Researcher: The target is PA0329, a bacterial protein of the UPF0339 family, possibly just one domain of it. The binder is a nanobody.

Target sequence: MAAKFHLKKAKDGQFHFNLHAANGEIILTSELYKAKDSALGGIESVRKNSQRDGAFEVKPANNGKFHFVLKATNGQVVGQSQLYASQANAEAGVQSVKRATPEAGLSDES

Starting nanobody: DVQLQESGGGLVQAGGSLRLSCAASGSFDFFFPSGWWRQAPGKEREFVARIRFDGRTDLADSVKGRFTISIDSAENTLALQMNRLKPEDTAVYYCFALLNGEYWGQGTQVTVSS

This is the structural model for those sequences.
Amino acid sequence: MAAKFHLKKAKDGQFHFNLHAANGEIILTSELYKAKDSALGGIESVRKNSQRDGAFEVKPANNGKFHFVLKATNGQVVGQSQLYASQANAEAGVQSVKRATPEAGLSDES
Amino acid sequence: DVQLQESGGGLVQAGGSLRLSCAASGSFDFFFPSGWWRQAPGKEREFVARIRFDGRTDLADSVKGRFTISIDSAENTLALQMNRLKPEDTAVYYCFALLNGEYWGQGTQVTVSS
């Protein structure tokens, strides 16, 4: 099964997307966007920035968990991960995003 | 998976204050996209306040200067401080968070009497 972006419309009418790994796991969640075209641009920003060294930051979260964010060159966060039990798991999640994004398709479910 | 629970609602006289809190089940962190919406009887659910990925906050014009949204890192809760409450603030207030999906709380009633 191939990795895929899922574009969705939230209950309030705003748009967002998730990146699913090949195993179906959600590995990245987007910001909310007022316009569909902005969310589509966010997907392309994720594709581009995930291939850039230094774009990911692994951060501690509450309760001893970890997550990562993906940043654009201007420093804006374009996606965030789920919570992971360890820093090592979060770093593996970063690699999963890097592997997924070049070939991930789009499922427009909005 | 993740369940949101609001608290802090109630009856208050106009000019008073309330502080709403939202807790999540499990190992959830409120830093990304989360906020508060409200719904008065017979009206559509409307935006109140949001906190963004980078910590910036947005507030609806009707509550600017009166309401403040924040995250309590020590308690891992999303808070809405509501000051100088008006009768038109009467509504059910909902906590919202976007993680791997949309999460909404069940709502807490805020009633502001004149």
């Amino acid at each position: 099964m191939a990795a895929k972006f899922h574009l969705k419309k939230a209950k309030d009418g705003q748009f967002h997307f998730n990146l699913h790994a090949a195993n179906g796991e959600i590995i990245l969640t987007s910001e909310l966007y007022k316009a569909k075209d902005s969310a589509l641009g966010g997907i392309e920003s994720v594709r581009k920035n995930s291939q850039r060294d230094g774009a990911f930051e692994v951060k501690p979260a509450n309760n001893g968990k970890f997550h990562f964010v993906l940043k654009a060159t201007n420093g804006q966060v374009v996606g965030q991960s789920q919570l992971y039990a360890s820093q090592a798991n979060a770093e593996a999640g970063v690699q999963s995003v890097k592997r997924a994004t070049p070939e991930a398709g789009l499922s427009d479910e909005s | 998976d993740v369940q949101l629970q609001e608290s802090g609602g109630g009856l208050v006289q106009a000019g008073g204050s309330l502080r709403l809190s939202c807790a999540a089940s499990g190992s959830f962190d409120f830093f990304f996209p989360s906020g508060w919406w409200r719904q008065a009887p017979g009206k559509e659910r409307e935006f109140v306040a949001r906190i963004r990925f980078d910590g910036r906050t947005d507030l609806a014009d009707s509550v600017k200067g009166r309401f403040t949204i924040s995250i309590d890192s020590a308690e891992n809760t999303l808070a809405l401080q509501m000051n100088r409450l008006k009768p038109e603030d009467t509504a059910v207030y909902y906590c919202f968070a976007l993680l791997n999906g949309e999460y909404w709380g069940q709502g807490t009633q805020v009633t502001v009497s004149s």

What is the site like?

Modeller: It spans strands bearing target H16, T29, H67 and Q80, and loops bearing K11, E31, L32, N62 and L83. Both chains are numbered sequentially, without an antibody numbering scheme. Every structure and outcome here is a prediction, and none rests on a binding measurement.

Researcher: How does the nanobody respond to F to H at position 32, F to N at 53 and L to I at 98?

Modeller: That mutant is predicted to bind more weakly than the start. Originally, binder F32 in CDR1 rests against target Q80, F53 in CDR2 covers target S30, E31, V77 and Q80, and L98 in CDR3 meets target H16, T29 and L32. Losing hydrophobic surface may hurt, but the mutant's placement is too uncertain to tell.

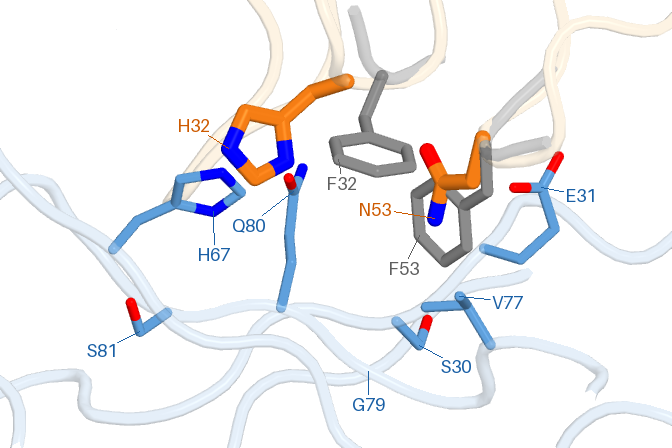
F53N and F32H overlaid on the earlier pose near target E31, H67 and Q80, with old side chains gray, new ones orange and target residues blue. The close-ups each come from a single predicted structure, whose polar contacts are dashed; some don't hold up in repeat predictions, and the text doesn't count them.

Researcher: What about R to I at position 50 with L to V at 98?

Modeller: The calculation disfavors it. Binder R50 in CDR2 only grazes target Q14, whereas L98 sits well within the interface. Valine may be too short to reach there, though no reliable pose emerges to check.

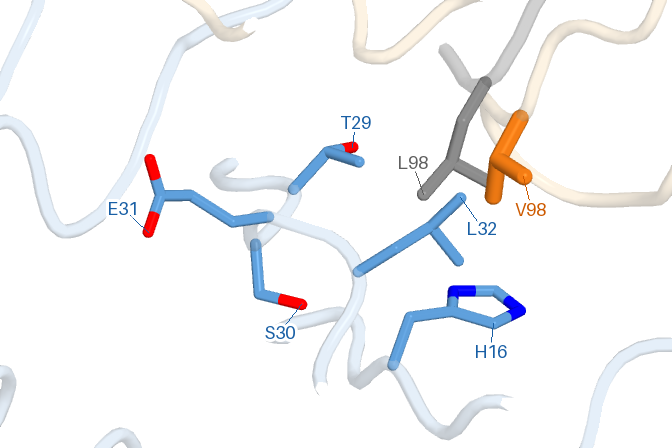
L98V beside target H16, T29 and L32.

Researcher: And D to Y at position 29 with F to L at 53?

Modeller: The score is essentially level, so the start remains the running best. Binder D29 in CDR1 skims target A61, N62 and L83, and tyrosine skims just N62. Binder L53 still lies against target E31, V77 and Q80, trades S30 for G79, and makes a backbone hydrogen bond to E31. This patch seems to accept a nonaromatic hydrophobe.

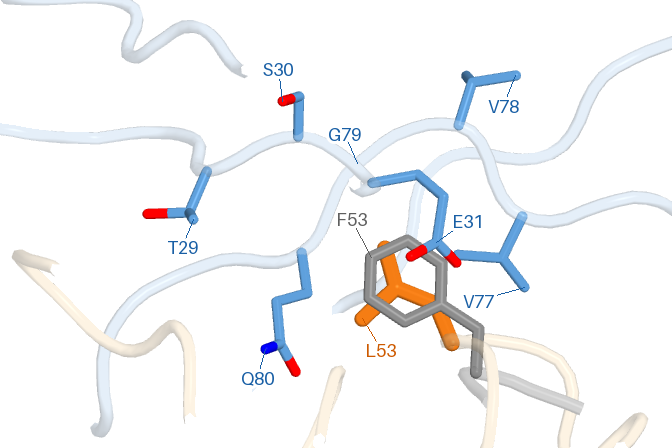
F53L among target E31, V77, G79 and Q80.

Researcher: What follows from F to G at position 31 and L to Y at 99?

Modeller: Predicted binding is about unchanged, and neither change is kept. Binder F31 leans on target H67, and the backbone of binder L99 hydrogen-bonds to target T29. Their replacements cannot be located with confidence, so contacts offer no explanation.

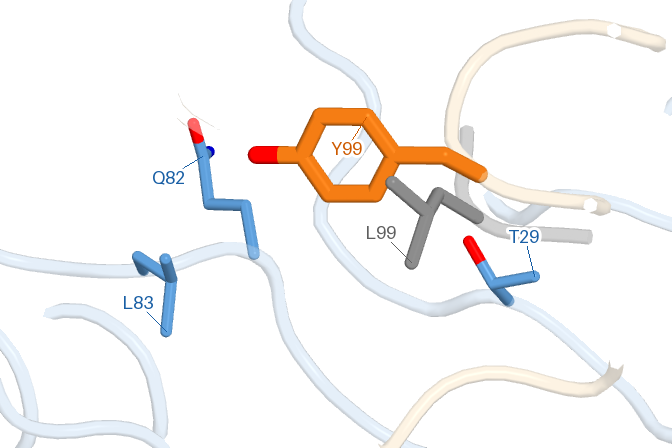
L99Y near target T29, Q82 and L83.

Researcher: Suppose we combine D to P at position 29, F to D at 31 and L to Y at 99.

Modeller: This is predicted to boost binding, and it becomes the running best. Binder P29 nestles against target N62, N63 and L83. Binder D31 gives up the phenylalanine's contact with target H67, touches A61 and hydrogen-bonds to N62. Binder Y99 keeps the backbone bond to target T29, lies along Q82 and L83, and bonds to the L83 backbone. Binder W37 and E102 also gain hydrogen bonds, to target D12 and H16 respectively. Proline may stiffen CDR1 while the polar groups find partners, but the credit cannot be divided.

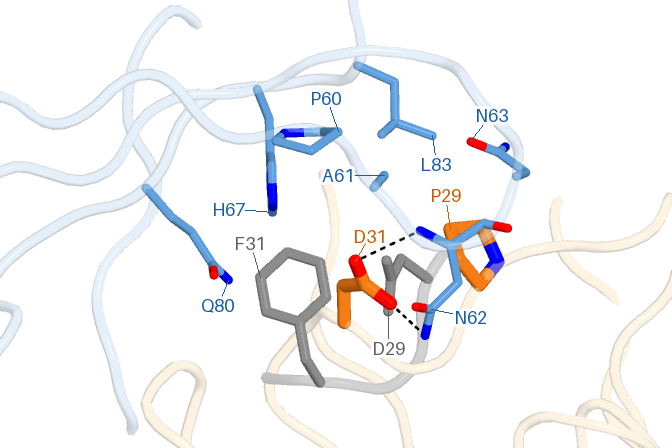
F31D and D29P near target A61, N62, N63 and L83.

Researcher: How about R to K at position 52 and D to E at 58?

Modeller: The mutant is superior by the score, and both CDR2 changes carry forward. Binder R52 just brushes target E31, while K52 has no lasting partner, nor does either acid at 58. These contacts leave the gain unexplained.

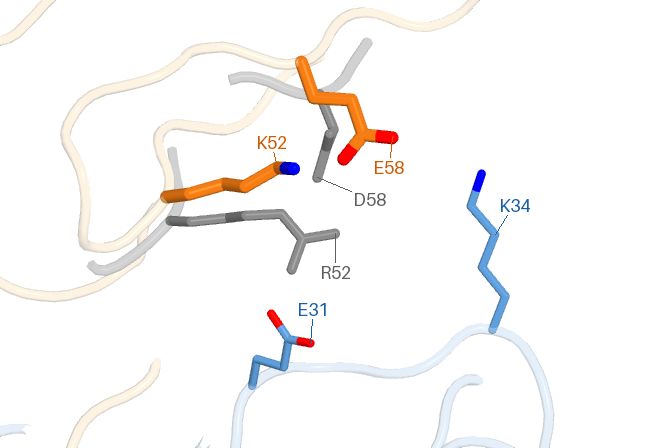
R52K and D58E with target E31 and K34.

Researcher: What happens with S to R at position 27 and P to L at 29?

Modeller: They are predicted to diminish binding sharply. In the running best, the backbone of binder S27 bonds to target N63, and P29 fits against target N63 and L83. Larger, more flexible residues might unsettle this part of CDR1, but the mutant has no dependable pose.

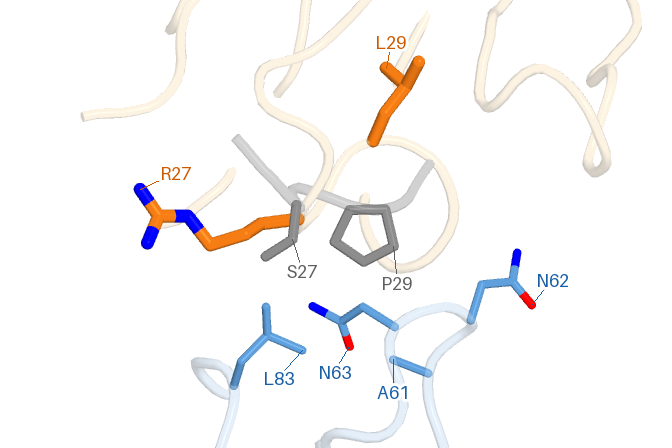
P29L and S27R superimposed on the earlier pose near target N62, N63 and L83.

Researcher: And S to D at position 27, F to N at 32 and G to K at 101?

Modeller: That mutant is inferior by the score. Binder D27 keeps the backbone bond to target N63 and adds a salt bridge to K65. However, binder F32 covers target H67, Q80 and L83, whereas N32 hardly reaches Q80. Binder position 101 stays unengaged, and L98 loses its hold on target E31 and Q80. The lost contacts plausibly outweigh the new charge pair.

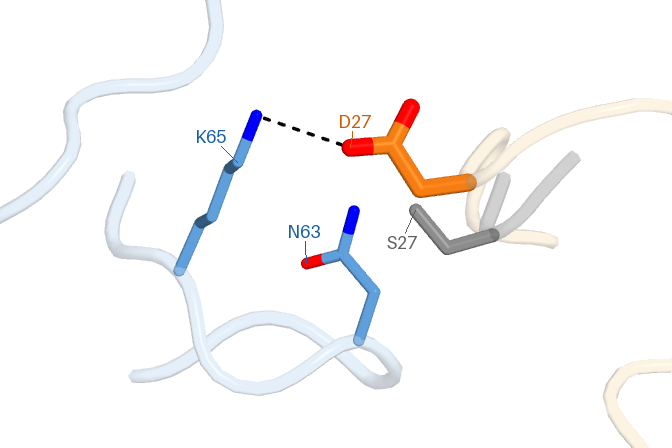
S27D beside target N63 and K65.

Researcher: What of P to G at position 33, F to Y at 53 and N to L at 100?

Modeller: Predicted binding is weaker than for the running best. Binder G33 loses the proline's faint touch on target Q80. Binder Y53 keeps target V77 and Q80 and exchanges V69 for S30 and E31, while binder L100 retains target I26 and adds Q82. Meanwhile, binder P29 and D31 lose contacts with the target stretch from A61 to N63, perhaps because glycine loosens CDR1.

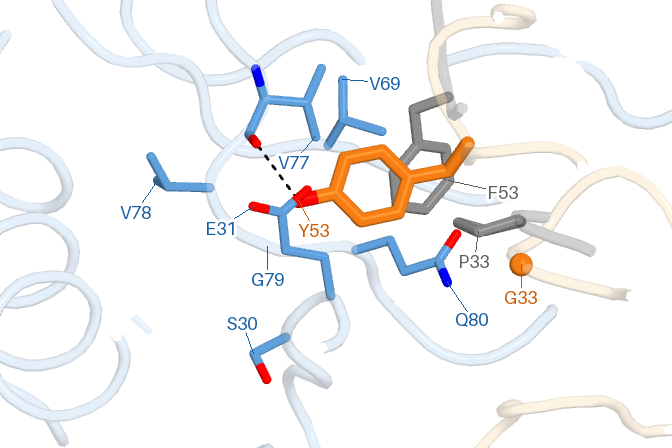
F53Y and P33G near target E31, V69, V77 and Q80.

Researcher: Consider F to H at position 96 with N to Q at 100.

Modeller: The calculation favors this mutant, making it the running best. Binder H96 retains only a trace of the phenylalanine's contact with target L32. Binder N100 simply rests on target I26, but Q100 also hydrogen-bonds to the I26 backbone, and its own backbone bonds to target N18. The longer amide may reach better, although hydrogen bonds come and go elsewhere and neither change appears alone.

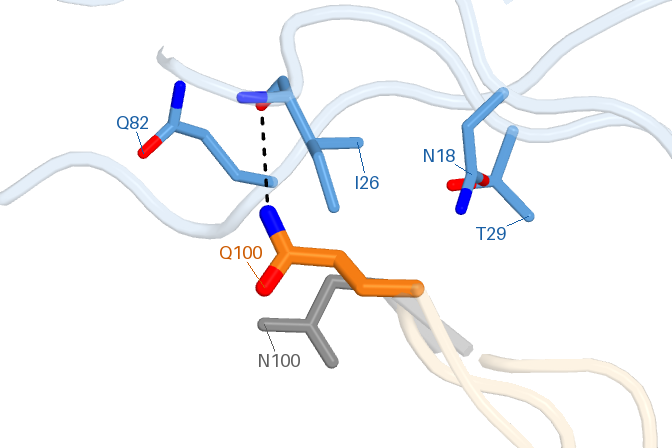
N100Q beside target N18 and I26.

Researcher: What about F to E at position 30, F to T at 32 and G to D at 101?

Modeller: The mutant is predicted to bind more tightly, so all three stay. Binder F30 has no regular partner, whereas E30 bonds to the backbone of target N62. Binder T32 replaces the ring's contact with target Q80 and L83 with a hydrogen bond to Q80, and D101 remains unengaged. Binder P29 shifts from target N63 toward H67 and Q80, and D31 leaves A61 and N62 for a salt bridge with target K59. CDR1 seems to settle into a better polar match.

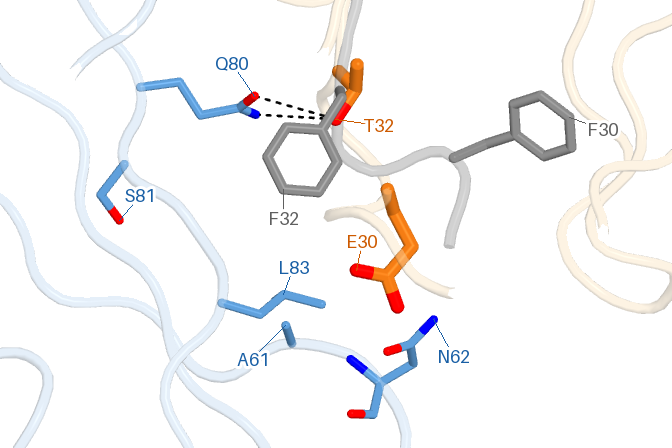
F32T and F30E near target N62, Q80 and L83.

Researcher: And P to A at position 29, D to A at 31 and E to Y at 102?

Modeller: That is far inferior by the score. Binder P29 sits against target H67, Q80 and L83, D31 bonds with target K59 and Q80, and E102 touches target A10 and bonds to the K11 backbone. Alanine cannot replace the aspartate's bonds, a plausible cost, but the new pose is unresolved.

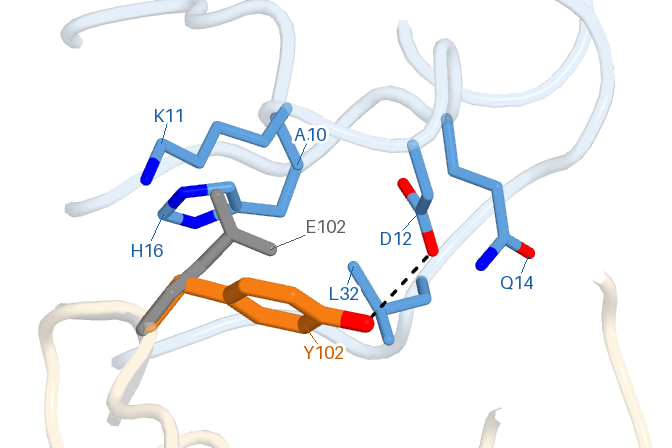
E102Y near target A10, K11 and H16.

Researcher: What does D to G at position 54 do by itself?

Modeller: It is predicted to boost binding and joins the running best. Neither residue holds the target, yet binder R50 gains a hydrogen bond to target Q14, and binder R56 a salt bridge to target E31. The effect looks indirect: glycine may let CDR2 bend differently, or removing the acid may free nearby arginines.

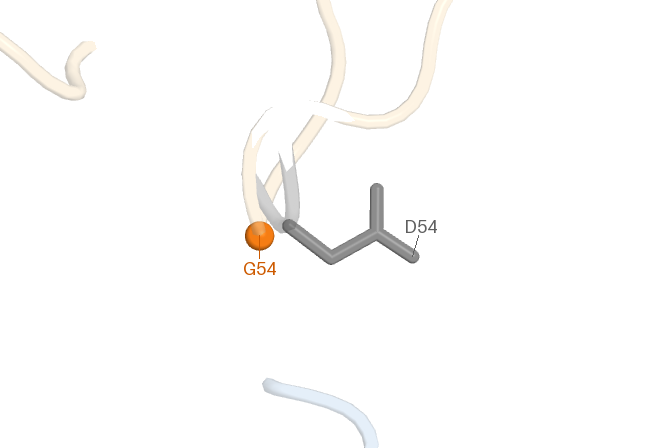
D54G, with no target residue near enough to be drawn.

Researcher: How do S to G at position 27 and F to Y at 53 fare?

Modeller: The calculation strongly disfavors them. Binder S27 hydrogen-bonds to target N63, while glycine merely grazes L83. Binder Y53 keeps most of the phenylalanine's patch and bonds to the backbone of target T29, but loses V78 and the backbone bond to E31. The links from binder D31 to target Q80 and binder R56 to target E31 vanish too. Either change could be responsible.

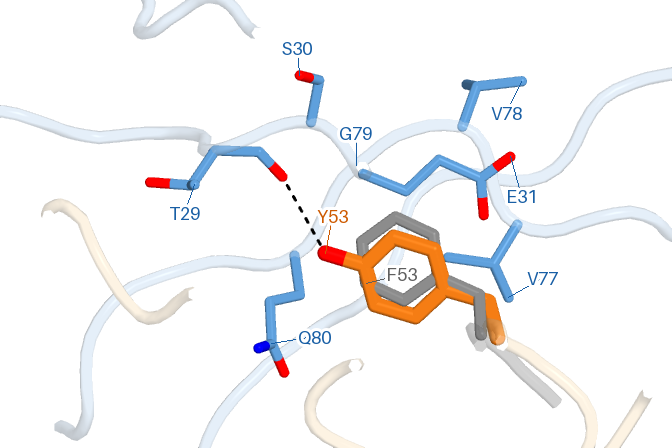
F53Y among target T29, E31, V77 and Q80.

Researcher: And P to L at position 29 alone?

Modeller: It is predicted to diminish binding. Leucine loses the proline's contacts with target H67, Q80 and L83. Binder F28 moves against target A61 and N62, and binder D31 now bonds to target Q80 through its backbone instead. Leucine is hydrophobic too, so proline's compact, rigid shape is probably what matters.

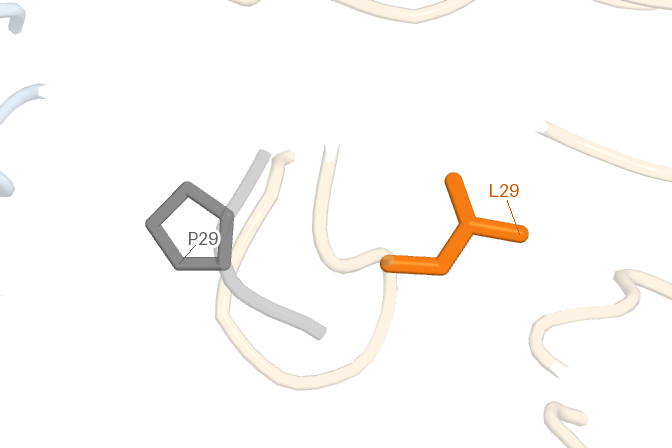
P29L with the old binder overlaid on the new pose and no target residue close enough to show.

Researcher: What about P to Y at position 29, D to Q at 31 and T to Q at 32?

Modeller: The mutant is predicted to bind much more weakly. Of the proline's partners, binder Y29 keeps only target L83. Both glutamines lose their predecessors' hydrogen bonds to target Q80, and neutral Q31 cannot form the salt bridge to target K59. Binder Q100 also loses its bond to target I26. Short side chains seem to suit this arrangement of CDR1.

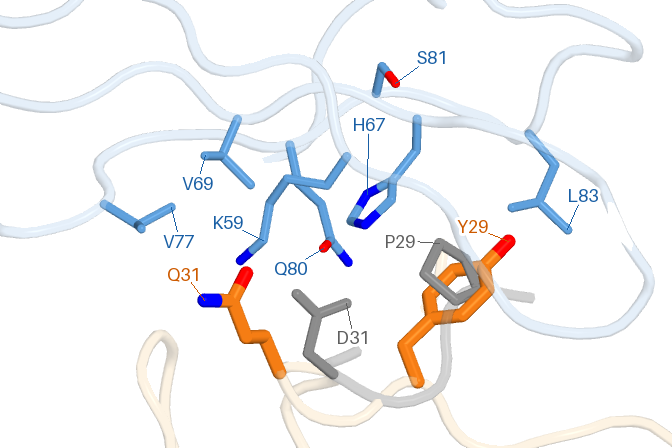
D31Q and P29Y near target K59, H67, Q80 and L83.

Researcher: Which design comes out best overall?

Modeller: The mutant that adds D to G at position 54. It is far superior to the start by the score, with a confidently modelled interface. It also carries binder P29, E30, D31, T32, K52, E58, H96, Y99, Q100 and D101.

Final nanobody: DVQLQESGGGLVQAGGSLRLSCAASGSFPEDTPSGWWRQAPGKEREFVARIKFGGRTELADSVKGRFTISIDSAENTLALQMNRLKPEDTAVYYCHALYQDEYWGQGTQVTVSS

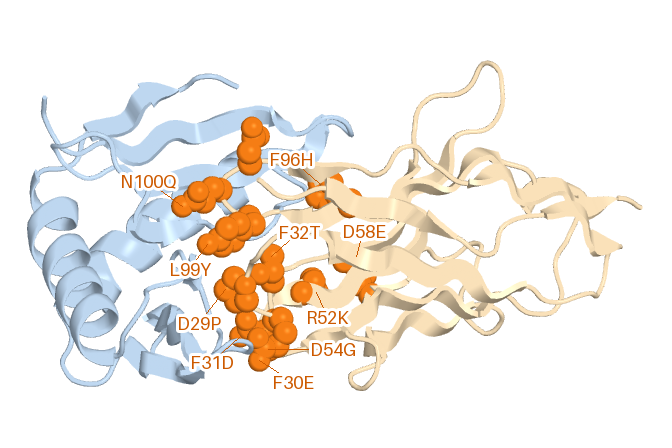
The whole final complex, with the target pale blue, the binder pale orange and side chains differing from the start as orange spheres.

Researcher: So what does this target want from a binder?

Modeller: In CDR1, the predictions favor proline at 29 against target H67, Q80 and L83, with short polar neighbors: S27 for target N63, D31 for K59 and Q80, and T32 for Q80. In CDR2, they favor glycine at 54 and a hydrophobe at 53 over target V77 to Q80, with binder R50, R56 and E58 meeting target Q14, E31 and K34 respectively.

In CDR3, they favor leucine at 98 against target H16 and L32, and residues that bond to exposed target backbone: Y99 to L83, Q100 to I26 and E102 to K11. Framework W37 and W104 add contact around target D12 and K11.

The predictions argue against replacing P29 with leucine. They also caution against long side chains at 31 and 32 once CDR1 adopts its final arrangement, tyrosine at 53, and isoleucine or valine at 98, though those changes appear only in combinations.